The target is a winged helix-turn-helix transcriptional regulator from Streptomyces.

Target sequence: MYATLGPQAARTFLAADTFDRDSPTRAVLGHVTNRWASLILAALTEGPYRYSALHHRIGGISQQMLSRNLKSLVGYGLVDRSKQANFPPHVTYTLTARGAELAEPLCALIHRVGAHAHELLQDQAESPTASKRHAPTSMTAEEGDPA

Starting binder sequence: SRRERYRQRLINIFYALNQPSPDTTPEERAARARLWRAVRAGRPPYTPRMLELMARAEAAVRRLKRAGDGDPEERRAAERELREALREMAEEVQ

The two are predicted to dock like this:
């Protein structure tokens, strides 16, 4: 038990400044864990991708959002953008070592979300507040009987 | 070095894949991810079986290049062989 609480315990738990508004951790976290960045990192665990293939792989992402997130991930050194010399020269994206390190827990999270997704969506739909989120276009009487 | 050239050959095979493919199954994607992880880490198995599978994949890549867009039946056949070789390679790193 005490061996798990050594000097590395802060890295096993959360960095001390995690909840500080101006922390470096908070600044990077938003650019890594947003829905598009996390999906980009997850897709790149499958292998290298050209831009158009990555756009197709991630359904619903606009080219604007894909470009913005790739630029950010490359700037953080999590994604490598390079031309491949052994095939027609074109730009490909791959994970760096650090990018792969961060993608691993993100993939684990996405896997766990997928394992429970049906149940989570069903619970939300049956929630007492669900009707507020699906306000009907022609119904005004549903809020008249709160009991 | 020989190990660096071996790893580069595997990287080149991955770049020859036509991604995304609408008929790629989740199982096939997971297998590719396992193999790619090993390749990126610099530790794919260096065995006679892997060398055989790599030669099959490289032959399939050459068939893809020769077929181009003018022979769709040959292109599909070569793609199937490439995907099968990659699947078998993924089993070797498991």
């Amino acid at each position: 038990m005490y061996a798990t609480l050594g000097p590395q315990a802060a890295r096993t738990f959360l960095a001390a400044d995690t909840f500080d508004r101006d922390s470096p951790t908070r600044a990077v976290l938003g650019h890594v864990t947003n829905r598009w960045a996390s999906l980009i990192l997850a897709a790149l665990t499958e292998g290298p991708y050209r831009y158009s293939a990555l756009h197709h792989r991630i359904g619903g992402i606009s080219q604007q959002m894909l470009s913005r997130n790739l630029k950010s991930l490359v700037g953080y050194g999590l994604v490598d953008r390079s031309k491949q010399a052994n095939f027609p020269p074109h730009v490909t994206y791959t994970l760096t070592a650090r990018g792969a390190e961060l993608a691993e827990p993100l993939c684990a999270l996405i896997h766990r979300v997928g394992a429970h997704a049906h149940e989570l969506l069903q619970d939300q739909a049956e929630s007492p507040t669900a009707s507020k989120r699906h306000a009907p276009t022609s119904m005004t009487a549903e809020e008249g009987d709160p009991a | 070095s020989r190990r660096e050239r071996y790893r580069q050959r595997l990287i080149n095979i991955f770049y020859a894949l036509n991604q995304p493919s609408p008929d790629t199954t989740p199982e096939e994607r997971a297998a590719r991810a396992r193999l790619w992880r090993a390749v990126r880490a610099g530790r794919p198995p260096y065995t006679p079986r892997m060398l055989e599978l790599m030669a099959r994949a490289e032959a399939a890549v050459r068939r893809l290049k020769r077929a181009g867009d003018g022979d769709p039946e040959e292109r599909r056949a070569a793609e199937r062989e490439l995907r099968e070789a990659l699947r078998e390679m993924a089993e070797e790193v498991q």

Every structure and every verdict on binding here comes from computation, not from experiment.

What does Phe14Tyr + Arg40Lys do to the starting binder?

Result: The mutant ranks worse. These are conservative swaps in the binder's first and second helices, but neither design has a reliably modelled position on the target, so contacts cannot explain the drop. The start remains the incumbent.

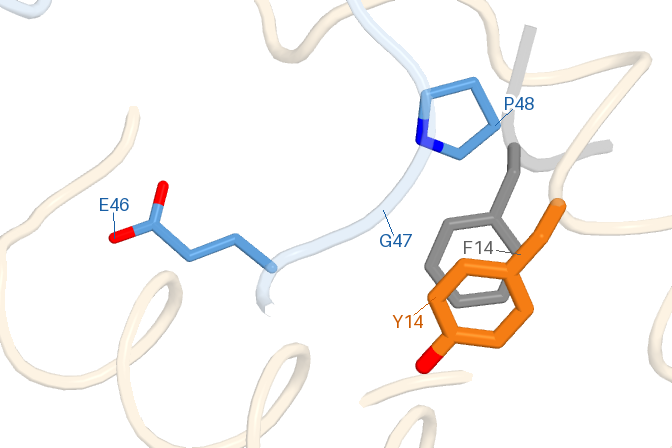
Phe14Tyr with target Glu46, Gly47 and Pro48; in close-ups, the old side chain is gray, the new one orange and target residues blue. In every panel, a dashed line is a polar contact in that particular model; the text counts only contacts that most of the models share.

How does Phe14Leu + Ala16Arg fare?

Result: It is a poorer predicted binder and is set aside. The first helix loses an aromatic ring and gains a positive charge, while the binder's placement stays uncertain.

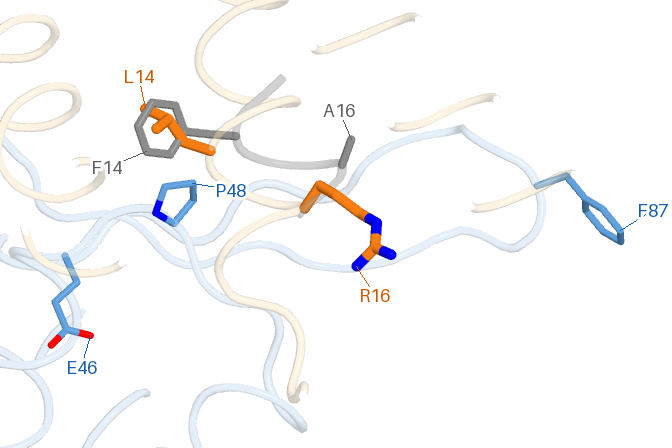
Phe14Leu + Ala16Arg with target Glu46, Pro48 and Phe87.

What about Ala33Leu?

Result: The mutation is predicted to be deleterious. Extra hydrophobic bulk on the second helix yields no dependable docking, and the reason for the decline is unclear.

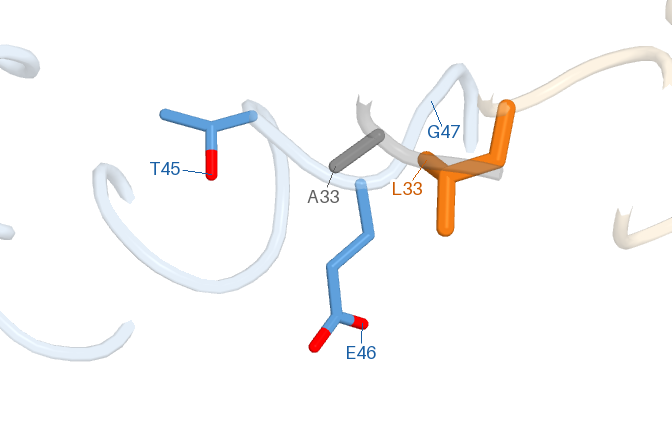
Ala33Leu with target Thr45, Glu46 and Gly47.

What is the effect of Phe14Ile?

Result: It is predicted to be neutral, and the incumbent stays. Whether this side chain is aromatic or branched, the binder has no well-defined seat on the target.

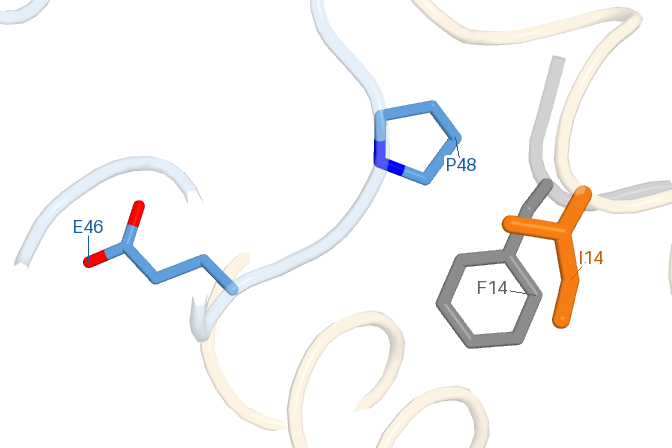
Phe14Ile with target Glu46 and Pro48.

How does Asn12Tyr + Tyr15Arg + Gln19Leu + Ala33Ile compare?

Result: This mutant ranks worse than the start. The changes span the first two helices and the loop between them, and with the complex still unresolved, none can be singled out.

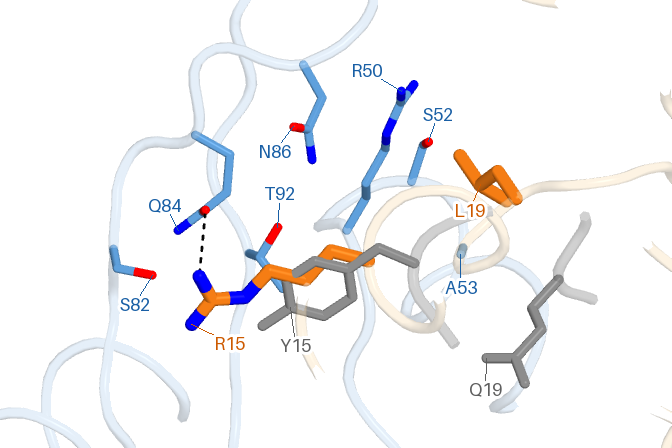
Tyr15Arg and Gln19Leu with target residues including Arg50, Ala53 and Gln84.

What happens with Arg32Tyr + Arg40Tyr + Tyr46Asp + Lys65Ile?

Result: The mutant is a far better predicted binder and becomes the incumbent. A defined interface now appears. On the binder's second helix, Tyr40 hydrogen-bonds to the backbone of target Leu44 and Leu95 and rests against target Leu95 and Ala100. Tyrosine suits such a spot, offering a ring for nonpolar side chains and a hydroxyl for exposed backbone.

Binder Tyr32 only grazes target Thr45 and Glu46, while binder Asp46 and Ile65 make no consistent contact. Tyr40 is thus a plausible contributor, but the four mutations arrive together and are carried forward together.

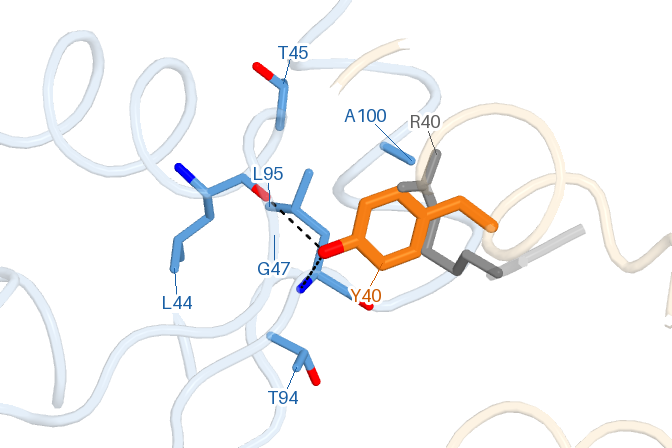
Arg40Tyr with target residues including Leu44, Leu95 and Ala100.

What does Tyr15Trp do?

Result: It is predicted to be beneficial and joins the incumbent. On the binder's first helix, Tyr15 lies against target Arg50 and His90 and hydrogen-bonds to Arg50. Trp15 touches both as well, bonds to Arg50 through its backbone, and adds a hydrogen bond to His90. The broad indole ring, with its NH donor, probably suits these flat, polar side chains.

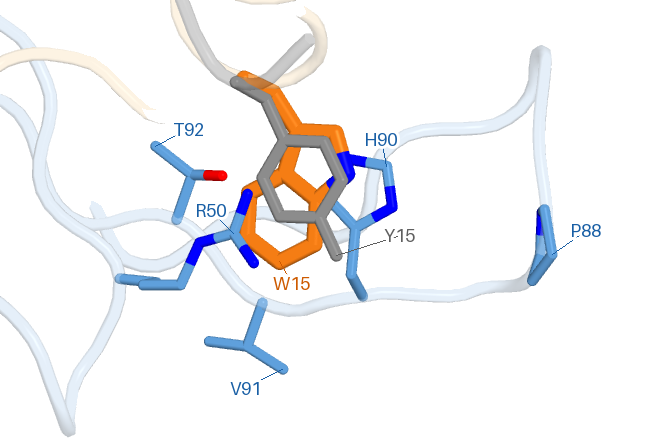
Tyr15Trp with target residues including Arg50, His90 and Thr92.

How does Gln19Glu + Arg29Ser + Ala33Ser + Ile65Leu fare?

Result: It ranks far worse, and the binder can no longer be placed reliably. In the incumbent, Arg29 on the second helix forms a salt bridge with target Glu46, hydrogen-bonds to target Tyr49 and lies along target Arg57 despite their shared charge. Serine has neither the reach nor the charge to replace it.

That is the likeliest cause, though not an isolated one. Binder Gln19 and Ala33 make only glancing contacts in the incumbent, where Ile65 is modelled against target Phe87.

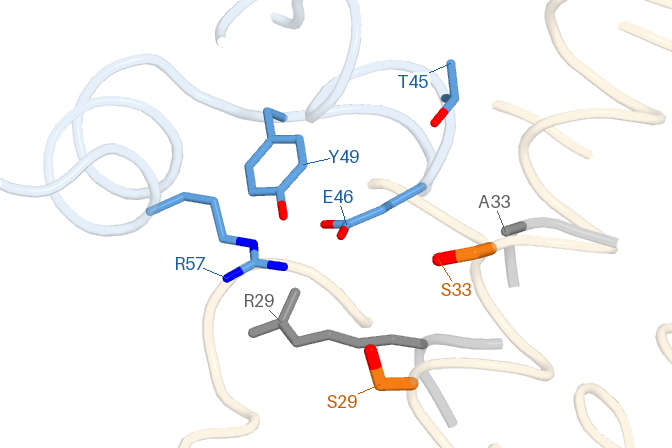
Arg29Ser and Ala33Ser, overlaid on the incumbent's pose, with target Thr45, Glu46, Tyr49 and Arg57.

What comes of Ile11Thr + Phe14Tyr?

Result: The pair is predicted to be strongly deleterious. Binder Ile11 covers target Pro48 and the strand residues Thr92 and Thr94, whereas the smaller, more polar threonine reaches only Pro48. Binder Tyr14 keeps phenylalanine's contact with Pro48, adds target Gly47 and hydrogen-bonds to the backbone of target Glu46.

Elsewhere, binder Trp15 loses its bond to target Arg50, and binder Pro20 and Pro22 lose contacts. The new hydrogen bond apparently cannot offset these losses, though either mutation could be responsible.

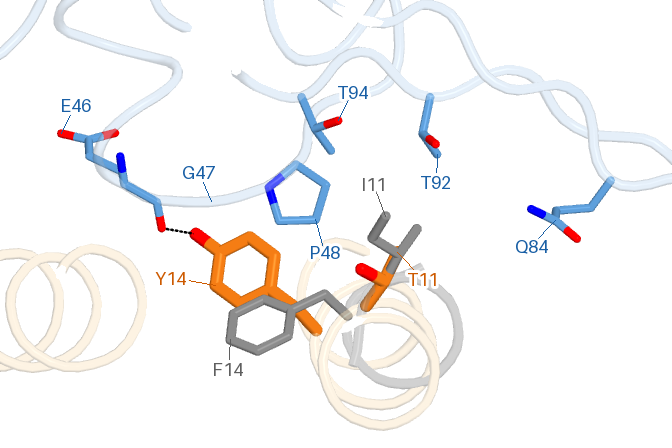
Ile11Thr + Phe14Tyr with target residues including Glu46, Pro48, Thr92 and Thr94.

What about Arg7Lys + Pro22Tyr + Tyr32Phe + Val61Ile?

Result: This is a much poorer predicted binder. Binder Arg7 hydrogen-bonds to target Thr94 and the backbone of Leu95, and binder Pro22 rests on target His56. Neither replacement holds a lasting contact here, and binder Trp15 loses both its hydrogen bonds.

Binder Phe32, like the tyrosine, only brushes target Glu46. Binder Ile61 presses more fully against target Phe87, but the gains around that residue do not seem to compensate.

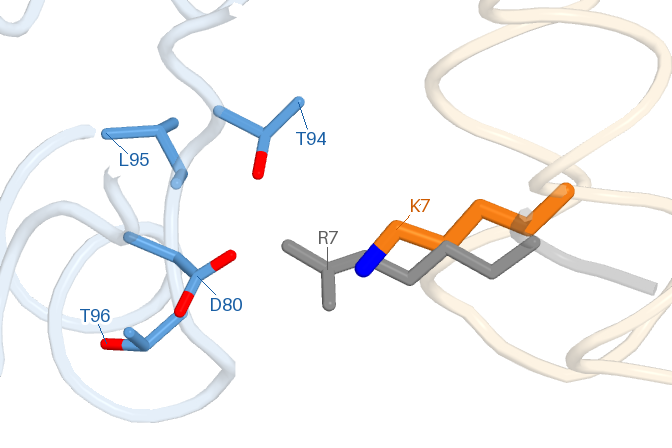
Arg7Lys with target Asp80, Thr94, Leu95 and Thr96.

How does Phe14Leu + Arg29Ile + Tyr32Val + Ala33Met compare?

Result: The mutant ranks far below the incumbent, and its docking becomes uncertain. Isoleucine cannot supply binder Arg29's salt bridge or hydrogen bond, and leucine replaces the ring that meets target Pro48. Both may matter more than the changes at binder positions 32 and 33, whose contacts are marginal.

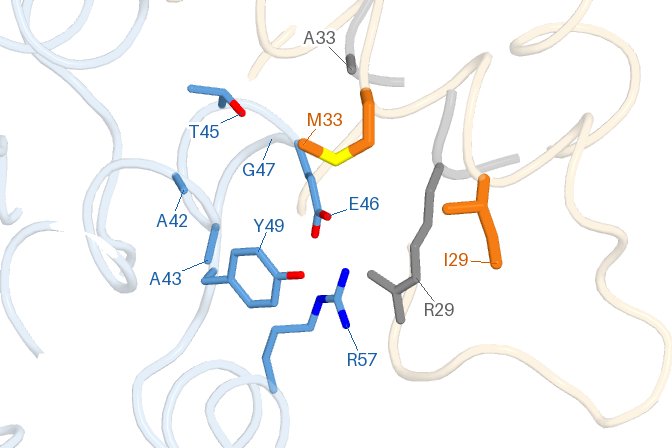
Arg29Ile and Ala33Met, overlaid on the incumbent's pose, with target residues including Glu46, Tyr49 and Arg57.

What does Arg29Phe do alone?

Result: Predicted binding is far poorer. Phenylalanine still lies against target Glu46 and Arg57, but the salt bridge to Glu46 and the hydrogen bond to target Tyr49 vanish. Binder Trp15 also loses its bond to target His90, and binder Pro20 its contact with Glu46.

This mutant isolates position 29, and suggests that arginine's polar interactions are worth more than bulk or relief from repulsion by target Arg57.

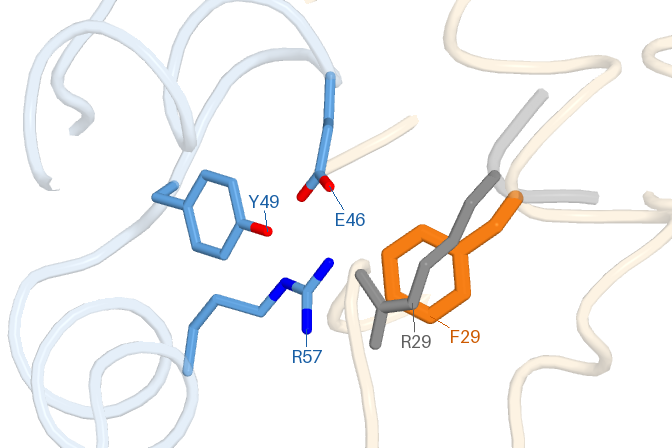
Arg29Phe with target Glu46, Tyr49 and Arg57.

What is the effect of Ile11Asn + Phe14Leu + Trp15Asp + Arg29Thr?

Result: The combination is predicted to be severely deleterious, leaving no trustworthy binding geometry. Binder positions 11 and 15 become small and polar, position 14 loses its ring, and position 29 loses its charge. All four touch the target in the incumbent, so the damage may well be shared.

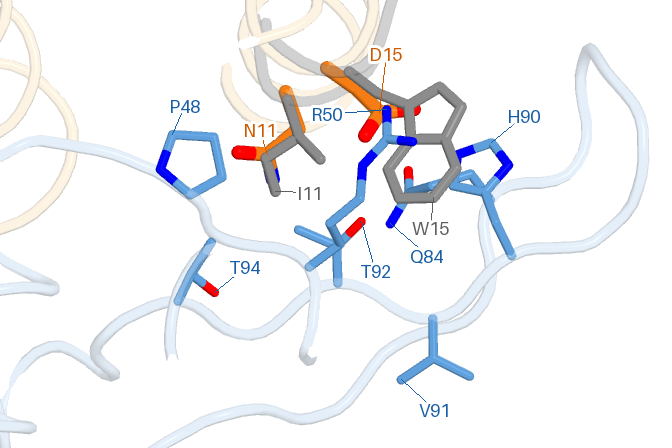
Trp15Asp and Ile11Asn, overlaid on the incumbent's pose, with target residues including Pro48, Arg50, His90 and Thr92.

How does Pro20Ala + Pro22Thr + Arg29Asn + Tyr40Leu fare?

Result: It ranks far worse, again without a settled position on the target. The incumbent's loop sets Pro20 against target Glu46, Gly47 and Tyr49, and Pro22 against target His56. Replacing both prolines probably loosens that loop. Binder Asn29 cannot form a salt bridge, and Leu40 lacks tyrosine's hydroxyl, so several explanations compete.

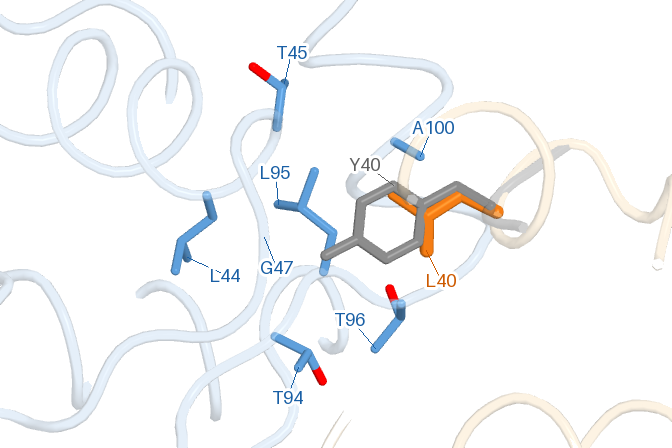
Tyr40Leu, overlaid on the incumbent's pose, with target residues including Leu44, Leu95 and Ala100.

What happens with Asn18Met?

Result: The mutant is a poorer predicted binder. In the binder's loop, Asn18 hydrogen-bonds to target Arg50, while methionine instead leans on target Tyr49. Binder Trp15 loses its own bond to Arg50, and binder Ile11 and Pro20 each lose a contact. A short polar side chain may help hold this stretch in register.

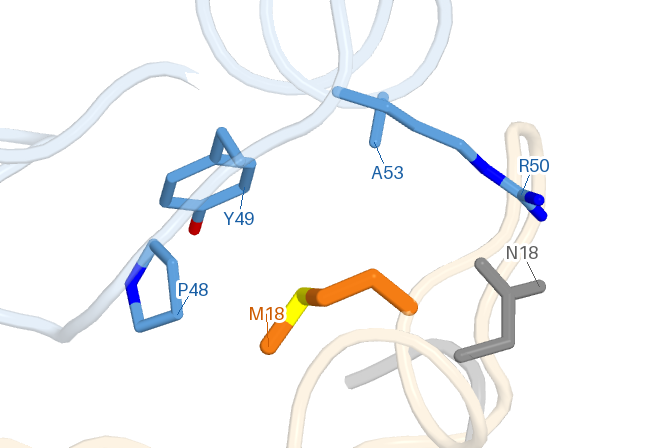
Asn18Met with target Pro48, Tyr49, Arg50 and Ala53.

What comes of Arg7Lys + Gln19Ser?

Result: The mutant ranks better and becomes the incumbent. On the first helix, Lys7 keeps arginine's hydrogen bonds to target Thr94 and the Leu95 backbone, and also lies against Thr94. Binder Ser19, like glutamine, only skims target Pro48, and binder Trp15 loses its bond to target His90.

These contacts do not clearly explain the gain, and neither mutation can take sole credit. Lys7 made no lasting contact in the earlier mutant containing it, so its behaviour seems to depend on the accompanying changes.

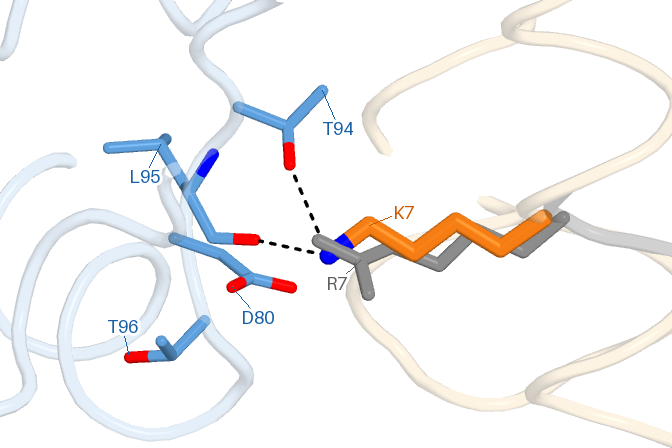
Arg7Lys with target Asp80, Thr94, Leu95 and Thr96.

What does Trp15Tyr do in this background?

Result: The reversion is predicted to be neutral, so Trp15 stays. Tyrosine still meets target Arg50 and His90 and adds target Phe87, but the backbone bond to Arg50 disappears. Tryptophan's earlier advantage may have depended on its bond to His90, which this incumbent already lacks.

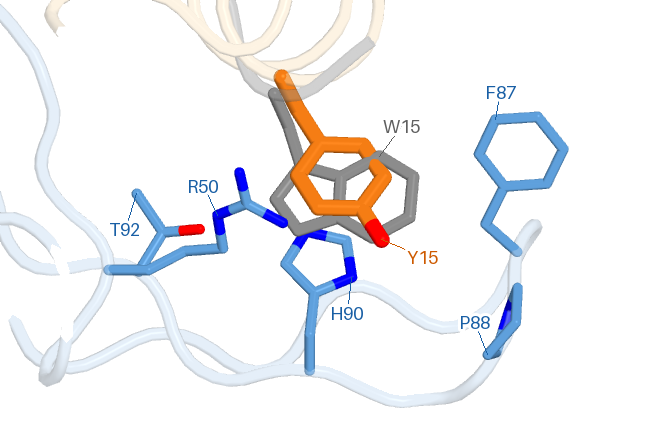
Trp15Tyr with target residues including Arg50, Phe87 and His90.

The best design overall carries Arg7Lys + Tyr15Trp + Gln19Ser + Arg32Tyr + Arg40Tyr + Tyr46Asp + Lys65Ile. It ranks far better than the start and has a confidently predicted interface.

Final binder sequence: SRRERYKQRLINIFWALNSPSPDTTPEERAAYARLWRAVYAGRPPDTPRMLELMARAEAAVRRLIRAGDGDPEERRAAERELREALREMAEEVQ

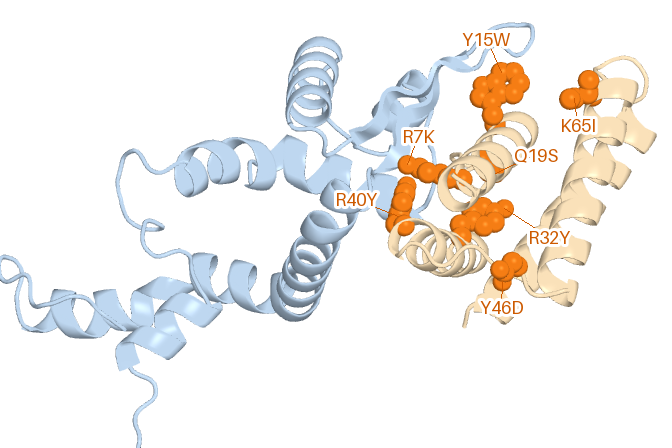
The final complex, with the target pale blue, the binder pale orange and side chains that differ from the start as orange spheres.

For this target, the predictions favor arginine at binder position 29, pairing with target Glu46 and Tyr49. They also favor a large aromatic at position 15 against target Arg50 and His90, with a polar Asn18 nearby. Less directly tested is Tyr40, which combines nonpolar contact with hydrogen bonds to the backbone of target Leu44 and Leu95.

Around these, the modelled interface uses binder Lys7 and Gln8 to hydrogen-bond to the target's strands, and hydrophobic Ile11 to cover target Thr92 and Thr94. Binder Phe14 and Trp36 meet target Pro48, while binder Pro20 sits on target Glu46 and Tyr49, and Pro22 on target His56.

The predictions argue against trading the polar contacts of binder positions 18 and 29 for hydrophobic bulk. Shrinking Ile11 or replacing the loop prolines also looks risky, although those changes appear only alongside other mutations.